# An antibody Fv against a bacterial GFA family protein

Target sequence: MHQGSCLCGAVRYEIDGDIPKITHCHCSMCRKMHGSAFGSYLIVPRSAFRITAGADHIAAYVSSPGVQRTFCRQCGATLQWYEDDPNAVMGVAAGTLDTPLDPPPQKHIFTGSKASWYHIGDDLPRSA

Starting Fv: VH: QVQLQQSGTELMRPGASVKISCKAFGYTSTHYFMNWMKQRPGQGLDWIGYIEMGVGLATNNRKFKGKATLTVDRSSSTAYMELSSLTSEDSAVYYCARDEYLRDYFNYWGQGTLVTVSA VL: DIVLTQSPTYLAVSLGQRATISCRASESLYDLLSNYLHWYQQKPGQPPKLLIYRASKLGSGIPARFSGSGSRTDFTLTINPVETDDVATYYCQQFVGEALTFGSGTKLEIK

A model of the two together, with the target as the first chain:
Amino acid sequence: MHQGSCLCGAVRYEIDGDIPKITHCHCSMCRKMHGSAFGSYLIVPRSAFRITAGADHIAAYVSSPGVQRTFCRQCGATLQWYEDDPNAVMGVAAGTLDTPLDPPPQKHIFTGSKASWYHIGDDLPRSA
Amino acid sequence: QVQLQQSGTELMRPGASVKISCKAFGYTSTHYFMNWMKQRPGQGLDWIGYIEMGVGLATNNRKFKGKATLTVDRSSSTAYMELSSLTSEDSAVYYCARDEYLRDYFNYWGQGTLVTVSA
Amino acid sequence: DIVLTQSPTYLAVSLGQRATISCRASESLYDLLSNYLHWYQQKPGQPPKLLIYRASKLGSGIPARFSGSGSRTDFTLTINPVETDDVATYYCQQFVGEALTFGSGTKLEIK
Repeated sequence: MHQGSCLCGAVRYEIDGDIPKITHCHCSMCRKMHGSAFGSYLIVPRSAFRITAGADHIAAYVSSPGVQRTFCRQCGATLQWYEDDPNAVMGVAAGTLDTPLDPPPQKHIFTGSKASWYHIGDDLPRSA
Repeated sequence: QVQLQQSGTELMRPGASVKISCKAFGYTSTHYFMNWMKQRPGQGLDWIGYIEMGVGLATNNRKFKGKATLTVDRSSSTAYMELSSLTSEDSAVYYCARDEYLRDYFNYWGQGTLVTVSA
Repeated sequence: DIVLTQSPTYLAVSLGQRATISCRASESLYDLLSNYLHWYQQKPGQPPKLLIYRASKLGSGIPARFSGSGSRTDFTLTINPVETDDVATYYCQQFVGEALTFGSGTKLEIK
């Protein structure tokens, strides 16, 4: 059982089971959504994720047809992205996790859109 | 419904440059990637690269570095690909295809643009 | 780059029968809890059309006689039953590696 929350604590969630993968997404949407060099996401089945508090504090932005990006309307913390397909995987903003996590396999994606001021200093797998 | 319309056939001489376009019609978000593919007659598909339409950041397959330049006009939802220093090896049909965000497959393809390079 | 090897190069099948097309990847395509292998159909003079995504999921508007299976490095596209409209070239595709690649293609004909 993994637990996480937004910065102000109003939104809380649980992830059931193991977290199999982390992605570091360098696309401009992820960079802008987080105000950072990339967005880091726990990749989980949607069925493993549930909001346990503060669902009414969650706002969503439709970034492209069928894709939503959520955040806390109180504190602005980025929470998740997901597709409209309930059977697809989803991304949970890794920085919102409160419980410890042994590092799963990780990968950089969309490195073709990497910020010009950032240098990837690790040997993780990557795709463009 | 998204539709992609490419510019028409180009008949070119070796050493010249050509710029082909791909315009998106229908509902179009600025948050997507436009991919380009090359297909020589009777052969398979080679991925050239993509451009992120919202910000104009592009990357090429290393096989096409220095050959293809990808740009975008965001106000008209039009992607461009310029091929430089044309040779007979560049004679092909070129496709644009839209990558819906977080997807690594393409639901929408342009009709293709034939480029022929001959002396 | 990840190489996708398709077999056979040419396939002749009688109407109403089953066609089976193989795609083998030089590296595992299992990523993000799924197998990231996609299948396209291309008819002469037309762009490719998505058939199957994520190894086994049917594309929008695609008849159920198309199906995909396999995992990691070995994948199969099945057409059952084959109809005249299925005469085309079929490609597999991945973007798990650094570069996006397509398979070499399989041309399906009716005998």

The heavy chain sits over the target's C27–M29 segment, the S63–V67 stretch, and F110–S113 with the C-terminal A128. The light chain reaches K21, K107 and a nonpolar patch formed by P20, I43, P45 and V89. Binder residues are always marked heavy or light and numbered sequentially along each chain; unmarked residues belong to the target.

All structures and outcomes here come from computational prediction, and none has been tested experimentally.

## The heavy-chain face

The first mutant combines heavy S29L and heavy Y50K. The serine hydrogen-bonds to the S63 backbone, while the tyrosine bonds to the G112 and A128 backbones and rests against A128. The predicted effect is to leave binding about as it is, so the starting design remains the current lead. The leucine lies against S64, the lysine keeps the A128 bond, and light R54 and light K57 gain salt bridges to E83 and D85. Lysine's long reach and donor group may partly stand in for tyrosine.

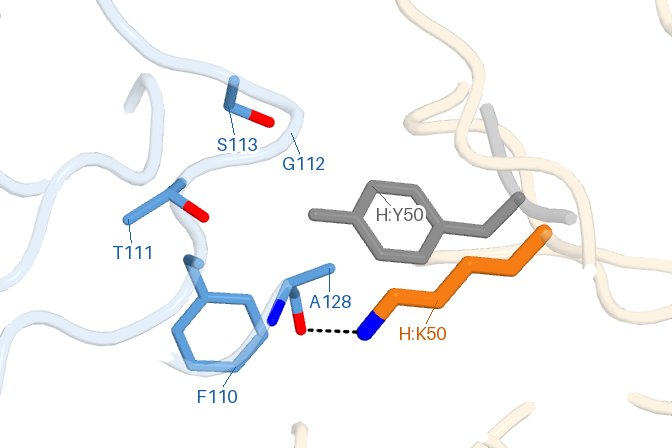
Heavy Y50K beside F110–S113 and A128, with the old side chain gray, the new one orange and target residues blue. Dashes in these pictures mark polar contacts in a single prediction; some don't hold up in repeat predictions, and the text doesn't count them.

Heavy G54A changes a residue with no steady contact, and heavy L102P replaces a leucine lying against W81. Carrying both, the binder is expected to attach more firmly, and this becomes the current lead. The alanine only grazes S28, whereas the proline meets M29 and F110, and heavy Y101 picks up S64. Proline may steady CDR-H3 against this nonpolar surface, although either substitution could be responsible.

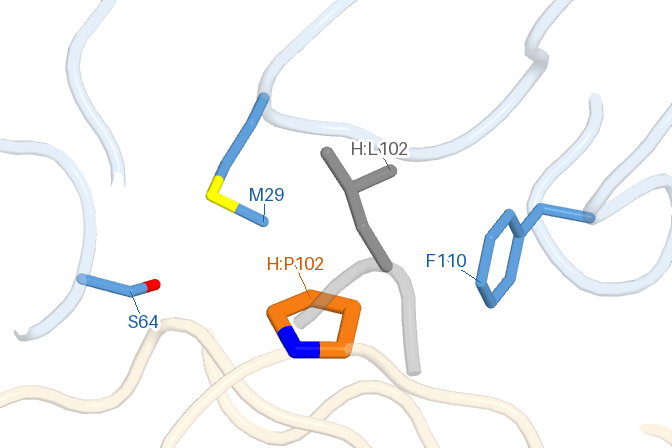
Heavy L102P with M29, S64 and F110, the old binder overlaid on the new pose.

Heavy Y50H, V55Q, Y101Q and P102Q come together. Heavy Y50 holds G112 and A128, heavy V55 touches S28, heavy Y101 lies along S64, P65, V67 and E83, and heavy P102 covers M29 and F110. Per the model, the set probably impairs recognition severely. No reliable pose emerges, so blame cannot be assigned, though swapping so much packing surface for polar groups is a plausible cause.

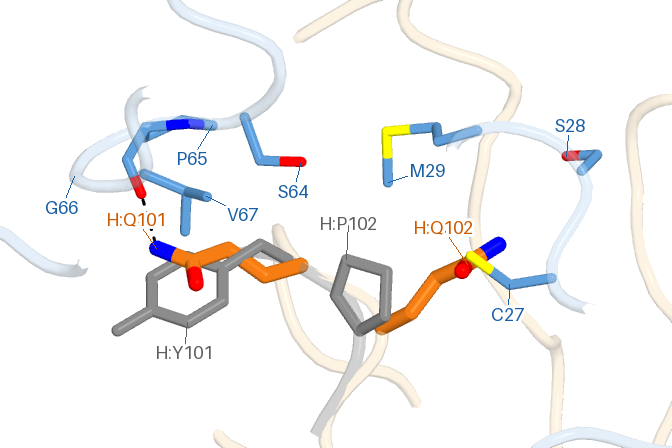
Heavy Y101Q and P102Q near C27–M29 and S64–V67.

Heavy Y50F removes the hydroxyl that bonds to G112 and A128, and heavy A58L enlarges a residue that just brushes G112. This mutant is predicted to engage the target far less tightly than the current lead. The ring still meets A128 and the leucine adds little, while heavy T59 leaves G112 and heavy Y101 moves from S64 and V67 toward C25 and M29. The missing hydrogen bonds are a likely cause, though the leucine may also disturb the fit.

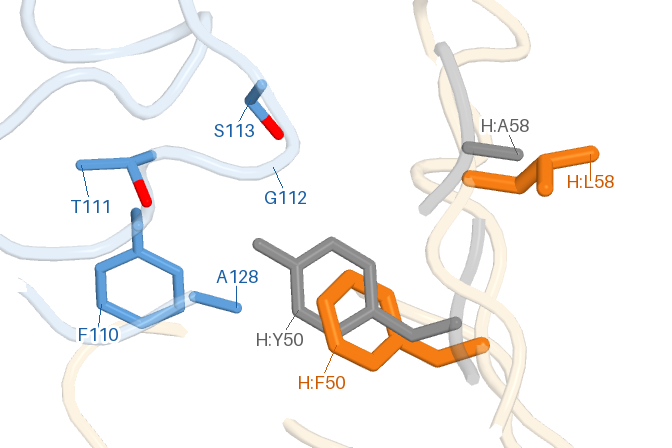
Heavy Y50F and A58L beside F110–S113 and A128.

## CDR-L1 and the flanks of the site

Heavy H31E is joined by light L32F, L33N and V96P. The histidine contacts M29, S63 and S64; light L32 touches K21 and I43; light L33 covers P20, V44, P45 and V89; and light V96 makes a backbone hydrogen bond to K107. The computed effect is to weaken binding greatly, leaving no dependable pose. Asparagine seems ill suited to the nonpolar patch, and proline restricts the backbone and lacks an amide hydrogen, but neither is tested alone.

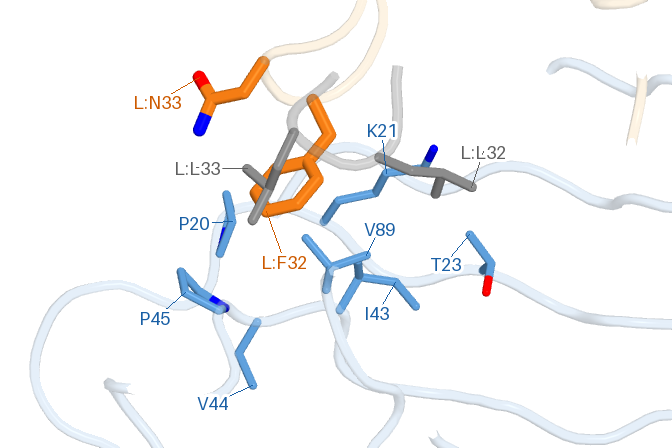
Light L32F and L33N among P20, K21, T23, I43–P45 and V89.

Heavy H31N alters the same histidine, while heavy Y101R replaces the ring along S64, P65, V67 and E83. With these substitutions, the binder should attach about as firmly in the model, and the current lead stays. Asparagine retains M29 and bonds to the S63 backbone. Arginine keeps V67 and forms a salt bridge with E83, which may offset the lost ring contacts.

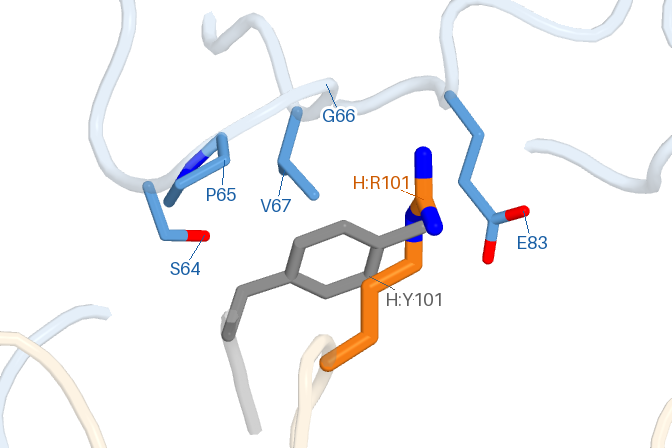
Heavy Y101R with S64–V67 and E83.

## Around the target's C-terminus and S28

Heavy Y50N shortens the side chain bonded to G112 and A128, and light G97R adds bulk where glycine skims R126–A128. The model suggests that recognition suffers badly. Asparagine hardly reaches A128, arginine only brushes R126 and S127, and heavy T59 slides from G112 to A128. Polarity alone appears insufficient at heavy 50, and a positive charge near R126 may add to the cost.

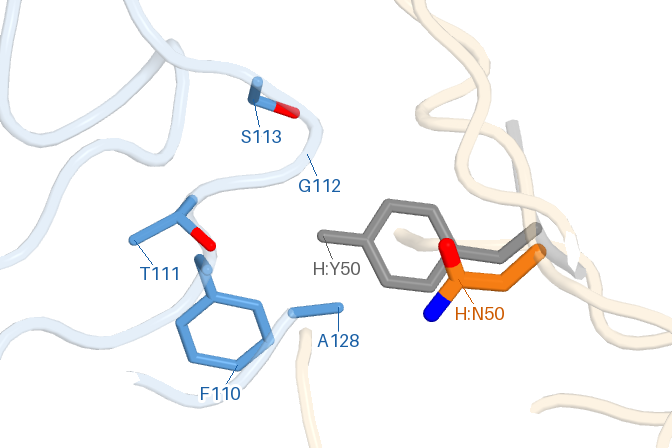
Heavy Y50N beside F110–S113 and A128.

Heavy Y50E changes that tyrosine again, alongside light L33I at the leucine covering P20, V44, P45 and V89. Predicted engagement is far looser than the current lead's, with no trustworthy pose. Glutamate cannot normally donate a hydrogen bond to backbone carbonyls, and isoleucine's early branch may fit the patch poorly; either could matter.

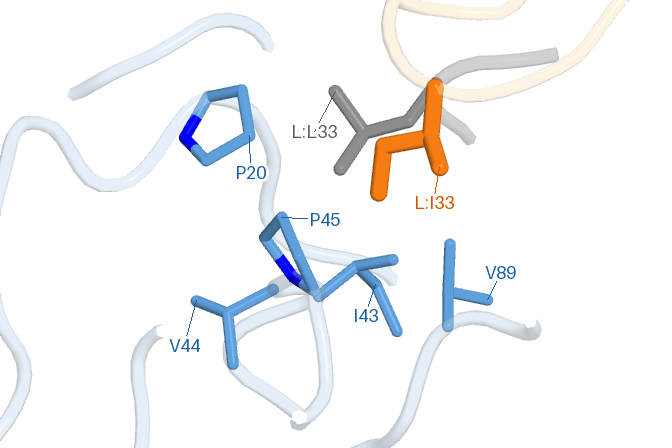
Light L33I with P20, I43–P45 and V89.

Heavy E52Q neutralizes a carboxylate that hydrogen-bonds to S113 and to both the side chain and backbone of S28. It is paired with light V96I, whose original residue holds K107 through its backbone. Together they sharply weaken predicted binding, and the pose becomes uncertain. Both preserve shape fairly well, so the lost charge is a reasonable suspect: a carboxylate accepts hydrogen bonds more strongly than an amide.

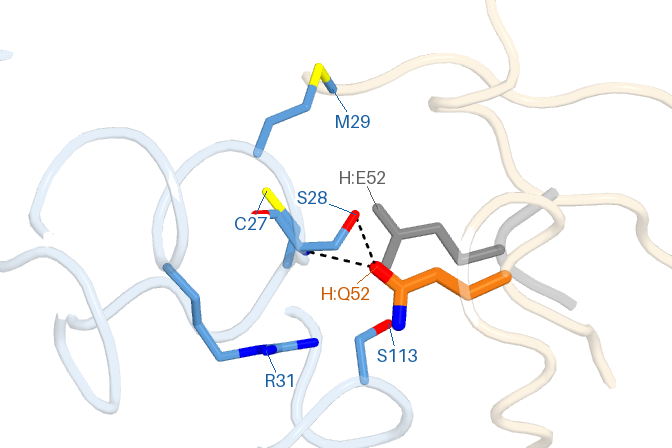
Heavy E52Q near C27–M29, R31 and S113.

Heavy Y50G deletes the side chain holding G112 and A128, and light E98K reverses a charge at the fringe of R126–A128. Carrying this pair, the binder is modelled as attaching less firmly. Neither new residue makes steady contact, and heavy T59 and heavy Y101 shift. Losing the tyrosine's bonds probably contributes, but the contacts do not explain why this mutant fares less badly than the one carrying phenylalanine.

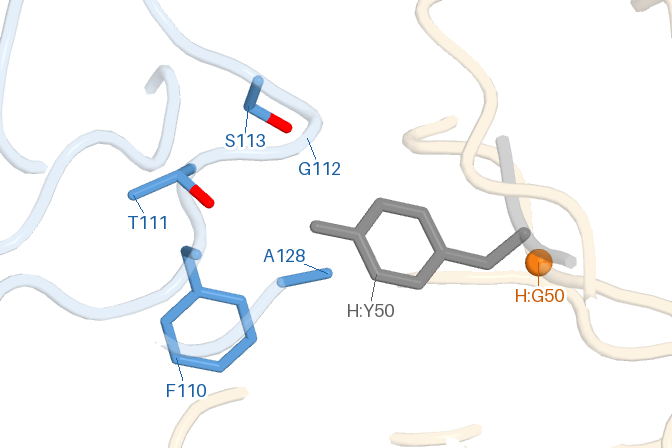
Heavy Y50G beside F110–S113 and A128.

Heavy Y50L replaces the same tyrosine, while heavy R103H removes an arginine salt-bridged to E83. Per the model, recognition is probably impaired. Both new side chains lack steady contacts, and heavy P102 loses M29. Leucine offers no hydrogen-bonding group, and histidine is shorter than arginine and mostly neutral, so each may forfeit a polar anchor.

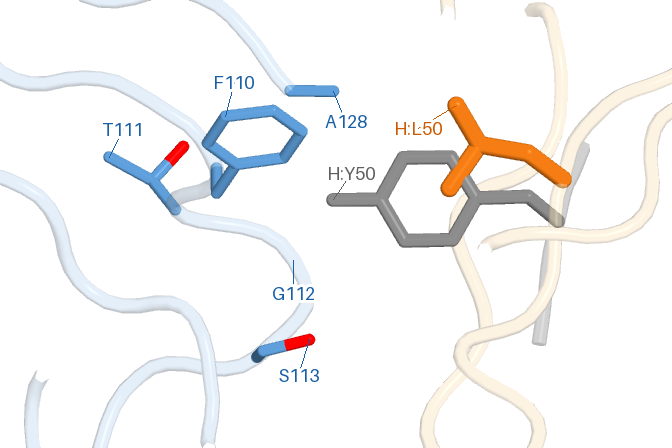
Heavy Y50L beside F110–S113 and A128.

## CDR-H3 and the neighboring loops

Heavy E52T and P102L arrive with light D31E and F95L. The original residues respectively bond to S28 and S113, cover M29 and F110, form salt bridges with K21 and K107, and touch A128. This binder is computed to engage far less tightly than the current lead and has no reliable pose. Heavy L102 is compatible with the starting pose, which directs suspicion toward the other substitutions, including the loss of the heavy 52 acid.

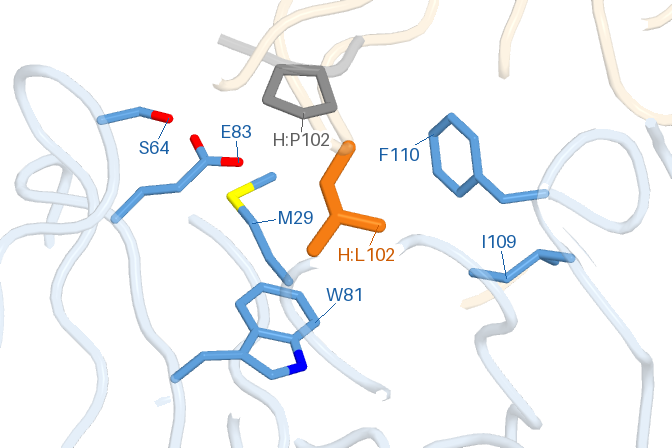
Heavy P102L with M29, S64, W81, E83, I109 and F110, the mutant overlaid on its parent's pose.

Heavy E52D shortens the acid at S28 and S113, and heavy Y101H changes the ring along S64, P65, V67 and E83. With them come light L32V, at K21 and I43, and light L100W, at a position without steady contact. Their predicted effect is to strengthen binding, making this the current lead.

The pose shifts. Aspartate preserves the hydrogen bonds, histidine settles against C25 and F110, valine adds P20 and V89, and tryptophan only grazes F110 and A128. Heavy H31 gains a bond to Y61 and heavy Y50 meets F110, while heavy P102 trades M29 and F110 for V67 and heavy R103 loses its E83 salt bridge. The smaller side chains may allow closer seating, but no single substitution can claim the gain.

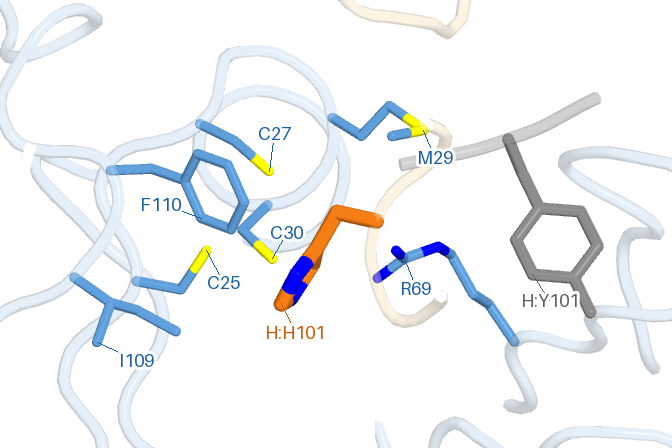
Heavy Y101H with C25, C27, M29, C30, R69, I109 and F110, the old binder overlaid on the new pose.

Heavy D52S removes the carboxylate at S28 and S113, and heavy R103G removes a side chain now bonded to the P65 backbone. The binder is predicted to attach much less firmly, without a credible pose. This again fits a need for an acid at heavy 52, though glycine also sacrifices a contact and may loosen CDR-H3.

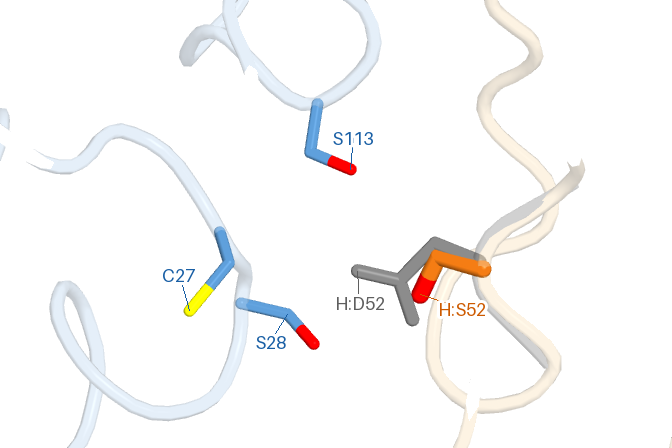
Heavy D52S with C27, S28 and S113, the mutant overlaid on its parent's pose.

Heavy Y27H replaces a ring resting on P65, and light L33M changes the leucine against P45 and V89. In the model, the pair probably enhances recognition, and it is carried forward. Histidine makes no steady contact, while methionine keeps both partners. Heavy R103 regains E83, heavy E100 meets S64 and heavy F33 reaches S113, although heavy H31 leaves S63. The substituted residues' own contacts do not explain the gain; a small resettling of the interface may.

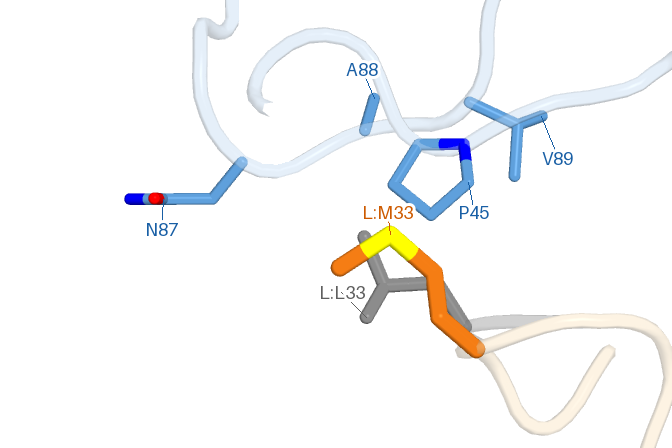
Light L33M with P45 and N87–V89.

## What the target wants

That last mutant is the best design overall, with a confidently modelled interface and predicted binding far better than the start. It carries heavy Y27H, E52D, G54A, Y101H and L102P, and light L32V, L33M and L100W.

Final Fv: VH: QVQLQQSGTELMRPGASVKISCKAFGHTSTHYFMNWMKQRPGQGLDWIGYIDMAVGLATNNRKFKGKATLTVDRSSSTAYMELSSLTSEDSAVYYCARDEHPRDYFNYWGQGTLVTVSA VL: DIVLTQSPTYLAVSLGQRATISCRASESLYDVMSNYLHWYQQKPGQPPKLLIYRASKLGSGIPARFSGSGSRTDFTLTINPVETDDVATYYCQQFVGEAWTFGSGTKLEIK

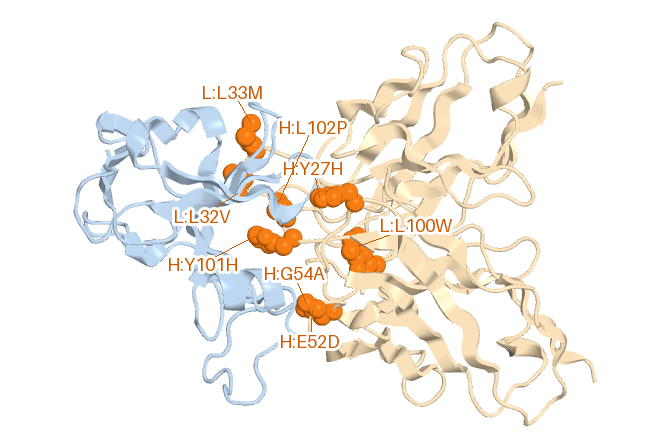
The whole final complex, with the target pale blue, the binder pale orange and side chains that differ from the start as orange spheres.

Because every mutant combines substitutions, the preferences at individual positions are inferences. The predictions favor an acid at heavy 52, aspartate or glutamate, facing S28 and S113. At heavy 50 they favor a long hydrogen-bond donor that reaches the backbone around G112 and A128: tyrosine serves, and only lysine appears in a mutant that holds level.

In CDR-H3, the favored arrangement has heavy H101 against C25, C30, W81 and F110 and bonded to R69, heavy P102 against V67 and W81, and heavy R103 paired with E83. Arginine also appears tolerated at heavy 101. Nearby, heavy H31 meets M29 and Y61, and heavy F33 covers C27 and F110.

On the light chain, the predictions favor nonpolar side chains over P20, I43, P45 and V89, with valine or leucine at light 32 and methionine or leucine at light 33. Light D31, R54 and K57 complement K21, E83 and D85, and the light V96 backbone holds K107.

The predictions disfavor mutants that neutralize heavy 52, put a short, acidic or purely nonpolar residue at heavy 50, or remove the heavy 103 arginine. Asparagine or isoleucine at light 33, and proline or isoleucine at light 96, occur only in mutants that fare badly and warrant caution.